# Redesigning a minibinder against an archaeal chorismate mutase

The target was chorismate mutase from a Candidatus Bathyarchaeota archaeon.

Target sequence: MSEKTEIEEIRKQLEKVTLEIFNLCEKRLQLSKKIGELKANAGMPIENAQVEQSLKNKVLEKCRKQGLDENFSLNLLQLLLEESKRVQRDIIKSRR

Starting minibinder: DEERKERIARELEELLEAFKEKREAFEAEKDKLSEETQEFFKKNFAQNIGIIERALERAKRGELTAEDLEFILAYMRYDFEAMRELMRQNGLPS

Folding the sequences together gives this model.
Amino acid sequence: MSEKTEIEEIRKQLEKVTLEIFNLCEKRLQLSKKIGELKANAGMPIENAQVEQSLKNKVLEKCRKQGLDENFSLNLLQLLLEESKRVQRDIIKSRR
Amino acid sequence: DEERKERIARELEELLEAFKEKREAFEAEKDKLSEETQEFFKKNFAQNIGIIERALERAKRGELTAEDLEFILAYMRYDFEAMRELMRQNGLPS
């Protein structure tokens, strides 16, 4: 009875945290779209390797402090960066 | 307004010179870096300097709003700080 209740509560919390991650992904994408619009207006390039490398280094530092697996975290960051650049390319193409 | 555009253009010129100074610092010590890291810095300095030079040319031709220039300045300031941090992490004068 108490173990079964504990498992149900853990499952609820896991679902909640998972959905919060996706909410943050959506917010991040909204920011990426806003930056893409500004880049398009000002004629700025999408690619910014030095800013991406700087963010990568900050993520690695956070992993060391919090104990997150670095490979997992860098893969997640890569997915976020790729999706942001895809959206920004779409914005720039739509303004032609 | 034209005063605002002129102020931002002066700040971009100062930032351009700051980028060129960091490029010189990189060139002076680049031999201690891997070939891959040297190419990374070389490519990114060229891109950043080119962006600012092109922005200043477009501003002279009246092709940019004050809002565009403000965005470019803020964008390039952030890039400059990212460059300085990467230089520091690679043991270069930053």
């Amino acid at each position: 009875m108490s173990e079964k209740t504990e498992i149900e509560e853990i499952r609820k919390q896991l679902e909640k945290v998972t959905l919060e991650i996706f909410n943050l992904c959506e917010k991040r994408l909204q920011l990426s779209k806003k930056i893409g619009e500004l880049k398009a207006n000002a004629g700025m390039p999408i690619e910014n390797a030095q800013v991406e490398q700087s963010l990568k280094n900050k993520v690695l530092e956070k992993c060391r402090k919090q104990g997150l697996d670095e490979n997992f975290s860098l893969n997640l960051l890569q997915l976020l960066l790729e999706e942001s650049k895809r959206v920004q390319r779409d914005i720039i193409k739509s303004r032609r | 307004d034209e005063e605002r555009k002129e102020r931002i253009a002066r700040e971009l010129e100062e930032l351009l010179e700051a980028f060129k100074e960091k490029r010189e610092a990189f060139e002076a010590e680049k031999d201690k870096l891997s070939e891959e890291t040297q190419e990374f810095f070389k490519k990114n300095f060229a891109q950043n300097i080119g962006i600012i030079e092109r922005a200043l040319e477009r501003a002279k031709r009246g092709e940019l709003t004050a809002e565009d220039l403000e965005f470019i300045l803020a964008y390039m300031r952030y890039d400059f700080e990212a460059m300085r941090e990467l230089m520091r992490q690679n043991g270069l004068p930053s």

All structures and binding outcomes here are computed predictions, with no laboratory measurements behind them.

## Design 1

The first mutation was F to Y at position 71, in the binder's third helix, where the ring packed against target L38, K39, A42 and M44. Predicted affinity decreased, and the starting design remained the parent sequence. No reliable pose emerged, though the added hydroxyl may have suited this largely nonpolar patch poorly.

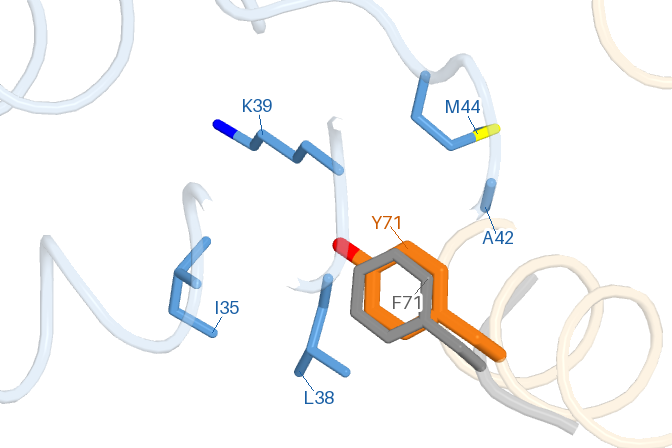
F to Y at position 71, with target I35, L38, K39, A42 and M44; the old side chain is gray, the new one orange and the target's residues blue. Each close-up shows one of several predicted models, with close polar atoms joined by dashes; the text goes by what most predictions agree on, which may be fewer bonds.

## Design 2

In the binder's second helix, N48 formed a hydrogen bond with target Q50. Changing N to A at position 48 was predicted to be neutral and was not kept. Alanine made no lasting contact, but binder D79 gained a hydrogen bond to Q50, perhaps compensating.

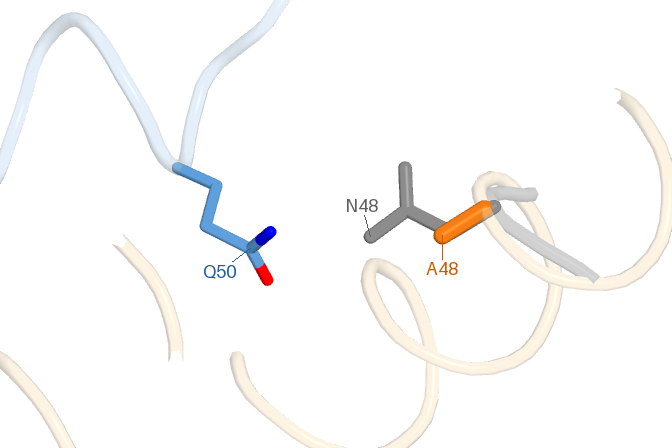
N to A at position 48, with target Q50.

## Design 3

The same partner of target Q50 was next mutated from N to Y at position 48. This design ranked lower than the parent sequence and was dropped. Its pose was uncertain, but since alanine was tolerated, the bulky ring was a likelier problem than the missing asparagine.

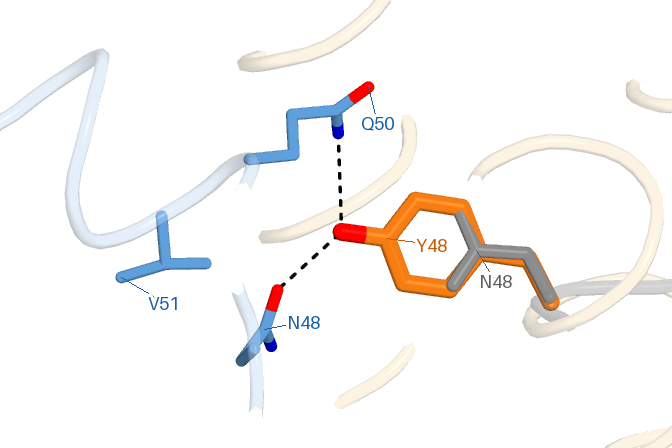
N to Y at position 48, with target N48, Q50 and V51.

## Design 4

This design combined Q to E at position 47 with Y to E at position 75. Binder Q47 had hydrogen-bonded to the backbone of target E47, while Y75 lay against target K39 and M44 and hydrogen-bonded to target N48. Predicted affinity held steady, and the parent sequence stayed. Both hydrogen bonds disappeared, and the glutamate at 75 touched only M44. New packing of binder D68 on target A42 and binder A82 on target Q50 may have offset the losses.

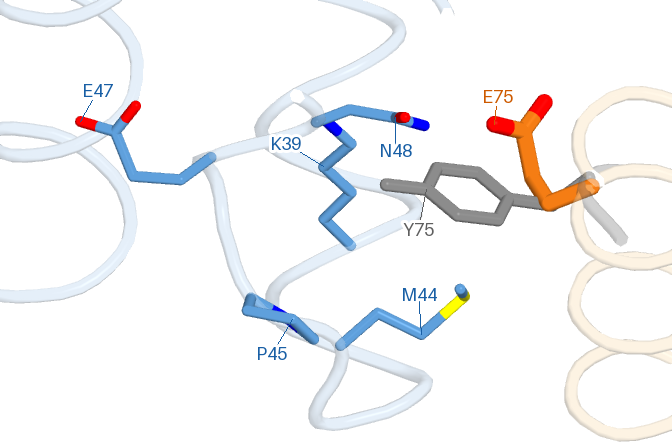
Y to E at position 75, with target K39, M44, P45, E47 and N48.

## Design 5

Binder R58, in the second helix, donated a hydrogen bond to the backbone of target A42. Mutating R to Q at position 58 left the ranking about the same and was not adopted. The shorter glutamine had no stable contact, while binder D68 settled against A42. The arginine's bond appeared dispensable.

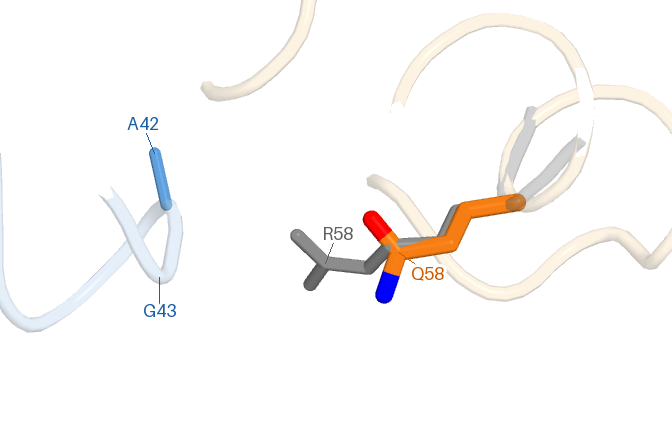
R to Q at position 58, with target A42 and G43.

## Design 6

N to Q at position 48 was paired with L to I at position 86. The asparagine had bonded to target Q50, and the leucine had rested on target Q50 and Q53. The pair was predicted to be neutral and was set aside. Glutamine only grazed Q50, and binder A82 lost contact with target V51. Isoleucine kept the leucine's partners, as might be expected of a similarly sized hydrophobic residue.

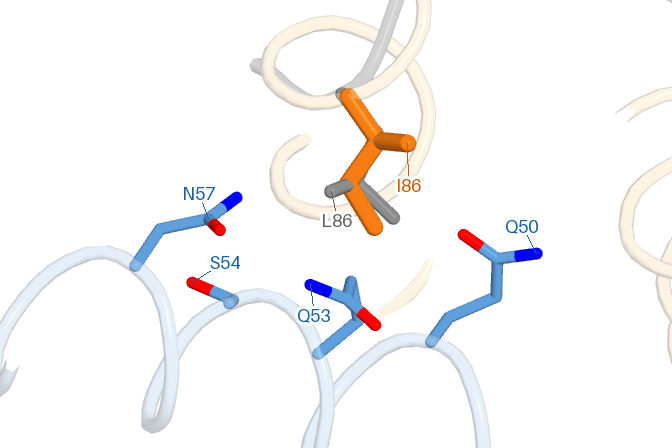
L to I at position 86, with target Q50, Q53, S54 and N57.

## Design 7

R to M at position 54 replaced a second-helix residue with no persistent target contact. Predicted affinity was essentially unchanged, as was the parent sequence. Methionine did not engage the target either, which probably explained the indifference, although binder D68 again met target A42.

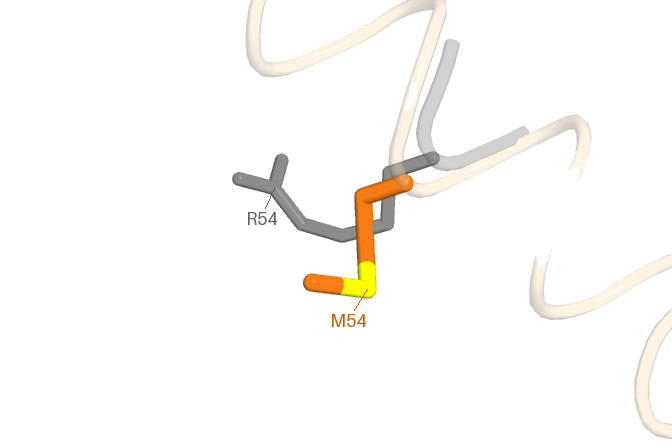
R to M at position 54, with no target residue near enough to be drawn.

## Design 8

In the third helix, binder A82 packed against target V51. The mutation A to I at position 82 was expected to enhance affinity greatly, and this design became the parent sequence. Isoleucine reached target Q50, V51 and S54, and binder D79 gained a hydrogen bond to Q50. The larger, branched side chain probably filled space that alanine had left empty along the target helix, outweighing the packing lost by binder M83 and Q89.

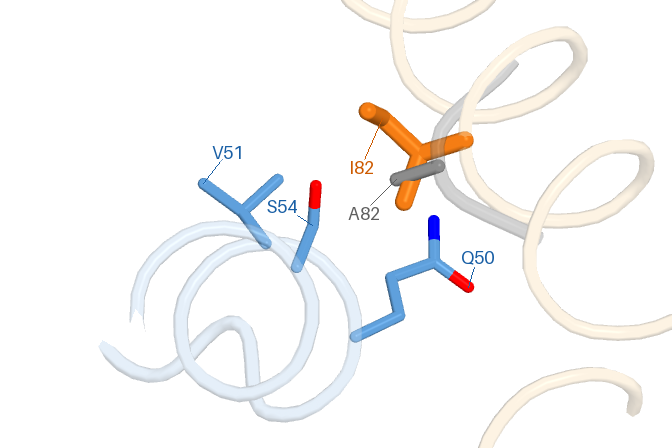
A to I at position 82, with target Q50, V51 and S54.

## Design 9

Y to F at position 78 removed the hydroxyl from a binder ring lying against target V51. The design ranked level with the new parent sequence and was not retained. Phenylalanine merely brushed V51, suggesting that neither the hydroxyl nor close packing here contributed much.

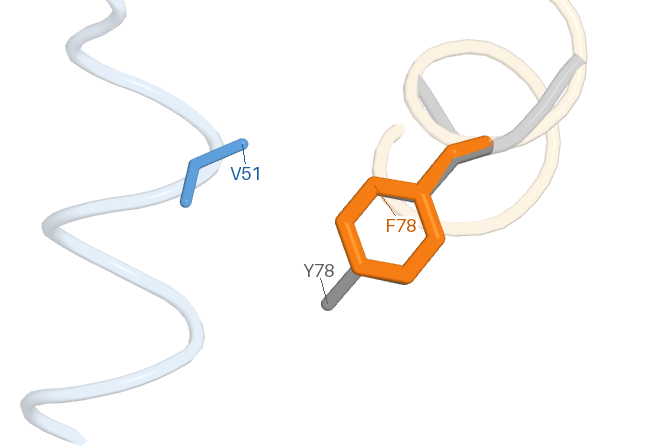
Y to F at position 78, with target V51.

## Design 10

Two third-helix mutations came together, D to A at position 68 and Q to N at position 89. In the parent sequence, D68 touched target A42 and Q89 hydrogen-bonded to target N57. Predicted affinity increased, and both were carried forward. Alanine still packed on A42, asparagine scarcely reached N57, and binder E85 gained a hydrogen bond to target S54. Removing a charge beside the nonpolar A42 may have helped, but neither mutation was tested alone.

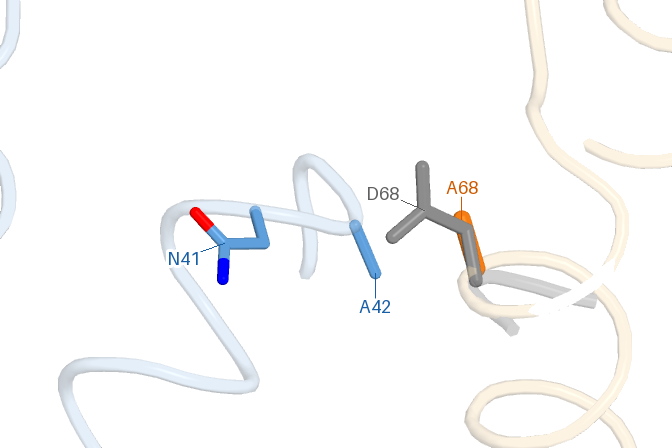
D to A at position 68, with target N41 and A42.

## Design 11

Next came Y to L at position 75 and N to H at position 89. The tyrosine had contacted target K39, M44 and N48, whereas the asparagine had hardly met target N57. The combination was predicted to be deleterious and was discarded. Histidine packed on N57, but leucine kept only M44. Binder F71 also lost target M44, and binder D79 lost its bond to target Q50. This wider loosening may have mattered, since glutamate at 75 had been tolerated earlier with similarly reduced contacts.

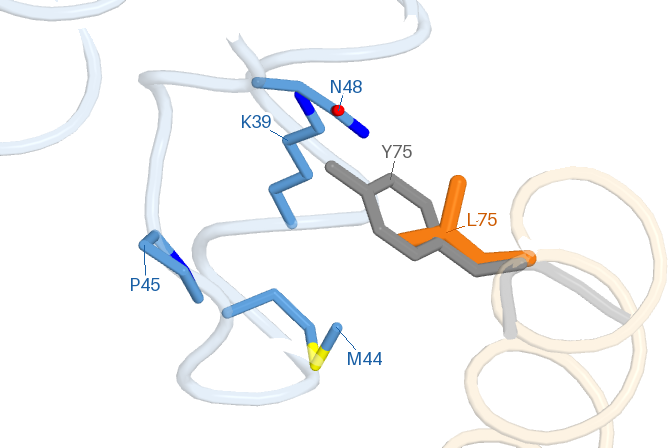
Y to L at position 75, with target K39, M44, P45 and N48.

## Design 12

This design made Y to N at position 78 and D to N at position 79. Binder Y78 had packed on target V51, and D79 had hydrogen-bonded to target N48 and Q50. Little change in affinity was predicted, so the parent sequence stood. Binder N78 only skimmed V51, while N79 kept the bond to N48 and packed on Q50. Apparently neither the ring at 78 nor the charge at 79 was essential.

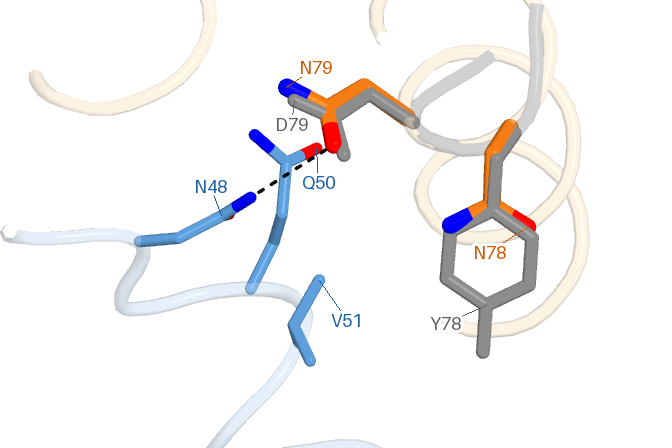
D to N at position 79 and Y to N at position 78, with target N48, Q50 and V51.

## Design 13

Q to T at position 47 accompanied Y to F at position 75. The original residues had hydrogen-bonded to the target's E47 backbone and to its N48, respectively. The design ranked far lower and was dropped. Both bonds vanished, as did that from binder D79 to target Q50, although phenylalanine still packed on target K39 and M44. Design 4 had lost the first two bonds without a penalty, so their loss alone did not explain the drop.

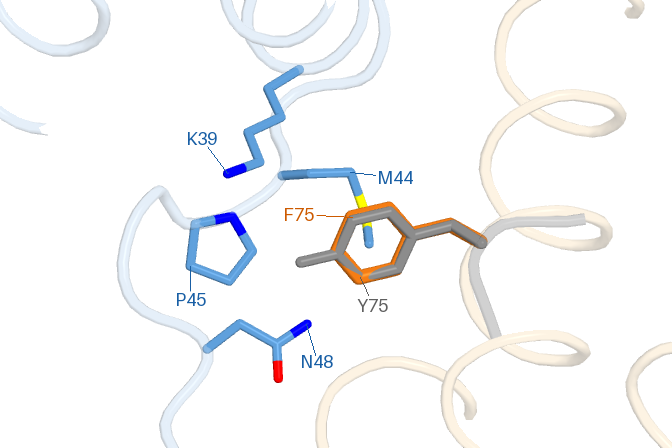
Y to F at position 75, with target K39, M44, P45 and N48.

## Design 14

The mutations were R to M at position 58 and D to Y at position 79, replacing hydrogen-bond partners of the target's A42 backbone and of its N48 and Q50. Together they were expected to reduce affinity and were not kept. Methionine made no steady contact. Tyrosine packed on target N48, Q50 and V51 without hydrogen bonding, and binder Y75 lost its bond to N48. Because R58 had been replaceable earlier, the ring at 79 was the likelier cause.

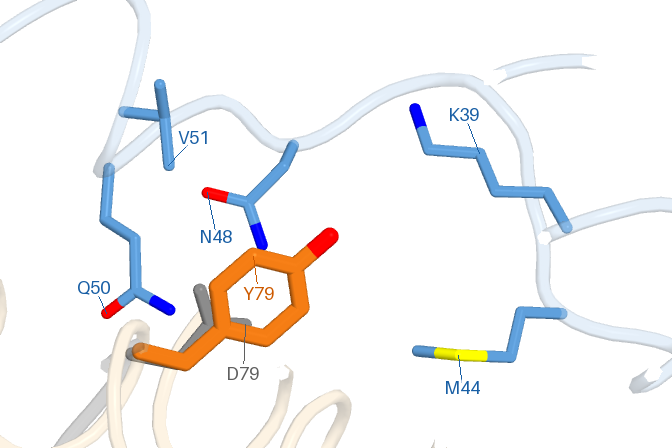
D to Y at position 79, with target K39, M44, N48, Q50 and V51.

## Design 15

D to R at position 79 reversed the charge of the binder residue bridging target N48 and Q50. Predicted affinity fell, leaving the parent sequence in place. Arginine still bonded to N48 but held Q50 only through a backbone hydrogen bond. With asparagine tolerated and tyrosine apparently not, the site seemed to favor a short polar side chain.

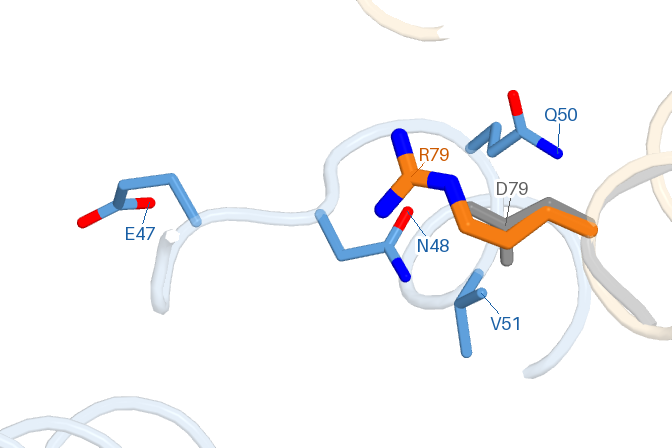
D to R at position 79, with target E47, N48, Q50 and V51.

## Design 16

A to Y at position 68 was combined with F to Y at position 71. Both original residues had packed on target A42, and F71 also on target L38, K39 and M44. The pair was predicted to be strongly deleterious and was rejected. Binder Y68 touched target N41 instead, and Y71 retained only L38. Tyrosine at 71 had already ranked lower alone, and extra bulk at 68 may have worsened the fit.

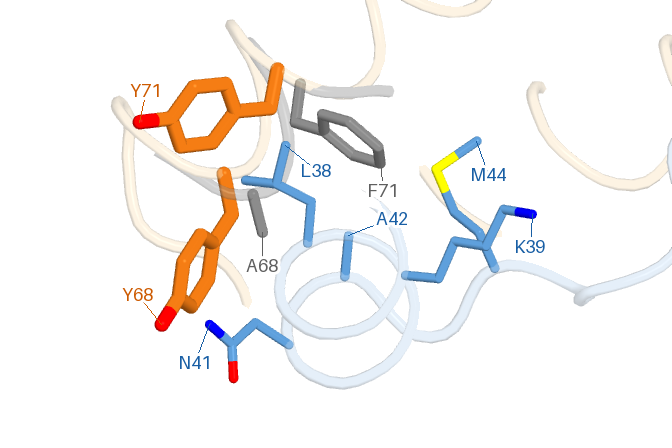
F to Y at position 71 and A to Y at position 68, with target L38, K39, N41, A42 and M44.

## Design 17

This design joined F to E at position 71 with M to T at position 83. Binder F71 had covered the target patch from L38 to M44, while M83 had lightly touched target Q50. Predicted affinity decreased sharply, and the parent sequence was retained. Threonine hydrogen-bonded to Q50, but glutamate kept only L38, and binder A68 and I72 lost target A42 and M44, respectively. A charge in this hydrophobic cluster was the probable cause, though it was not tested separately.

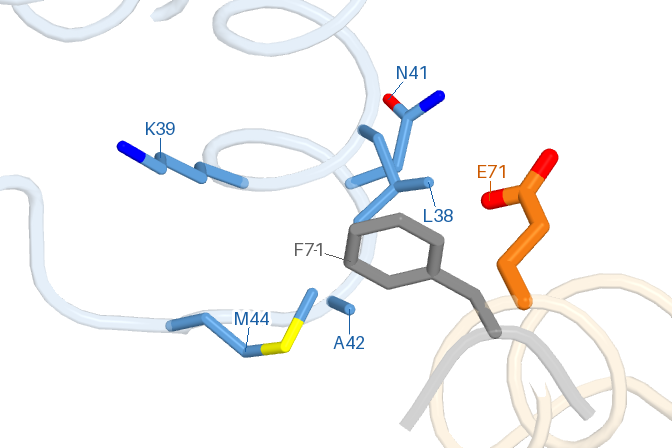
F to E at position 71, with target L38, K39, N41, A42 and M44.

## What the predictions favor

The best was Design 10, carrying D to A at position 68, A to I at position 82 and Q to N at position 89. It ranked far higher than the starting design, with a confidently modelled interface.

Final sequence: DEERKERIARELEELLEAFKEKREAFEAEKDKLSEETQEFFKKNFAQNIGIIERALERAKRGELTAEALEFILAYMRYDFEIMRELMRNNGLPS

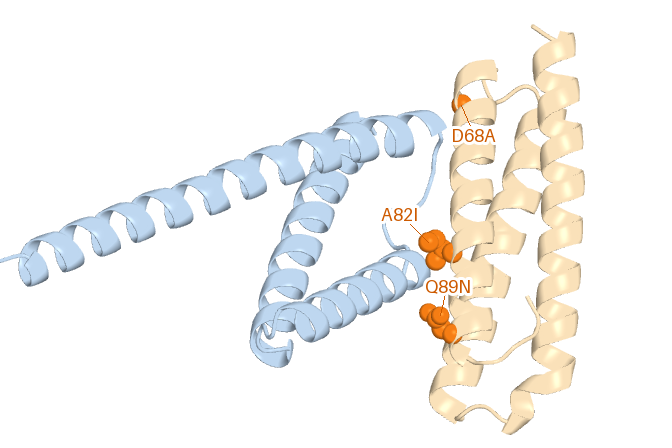
The whole final complex, with the target pale blue, the binder pale orange and side chains that differ from the start as orange spheres.

The predictions favor two hydrophobic anchors on the binder's third helix: phenylalanine at 71 against target L38, K39, A42 and M44, and isoleucine at 82 against target Q50, V51 and S54. Between them, they favor a short polar residue, D or N, at 79 facing target N48 and Q50. Tyrosine at 75 and a small residue at 68 are sensible choices, although those positions were only changed alongside others. Binder positions 54, 58 and 78 appear more forgiving.

The changes to avoid, on predicted affinity, are a hydroxyl or negative charge at binder position 71, a bulky ring at 48, and a large side chain at 79. Several peripheral hydrogen bonds can be lost at little predicted cost, while the largest modelled gain comes from fuller nonpolar packing around target V51.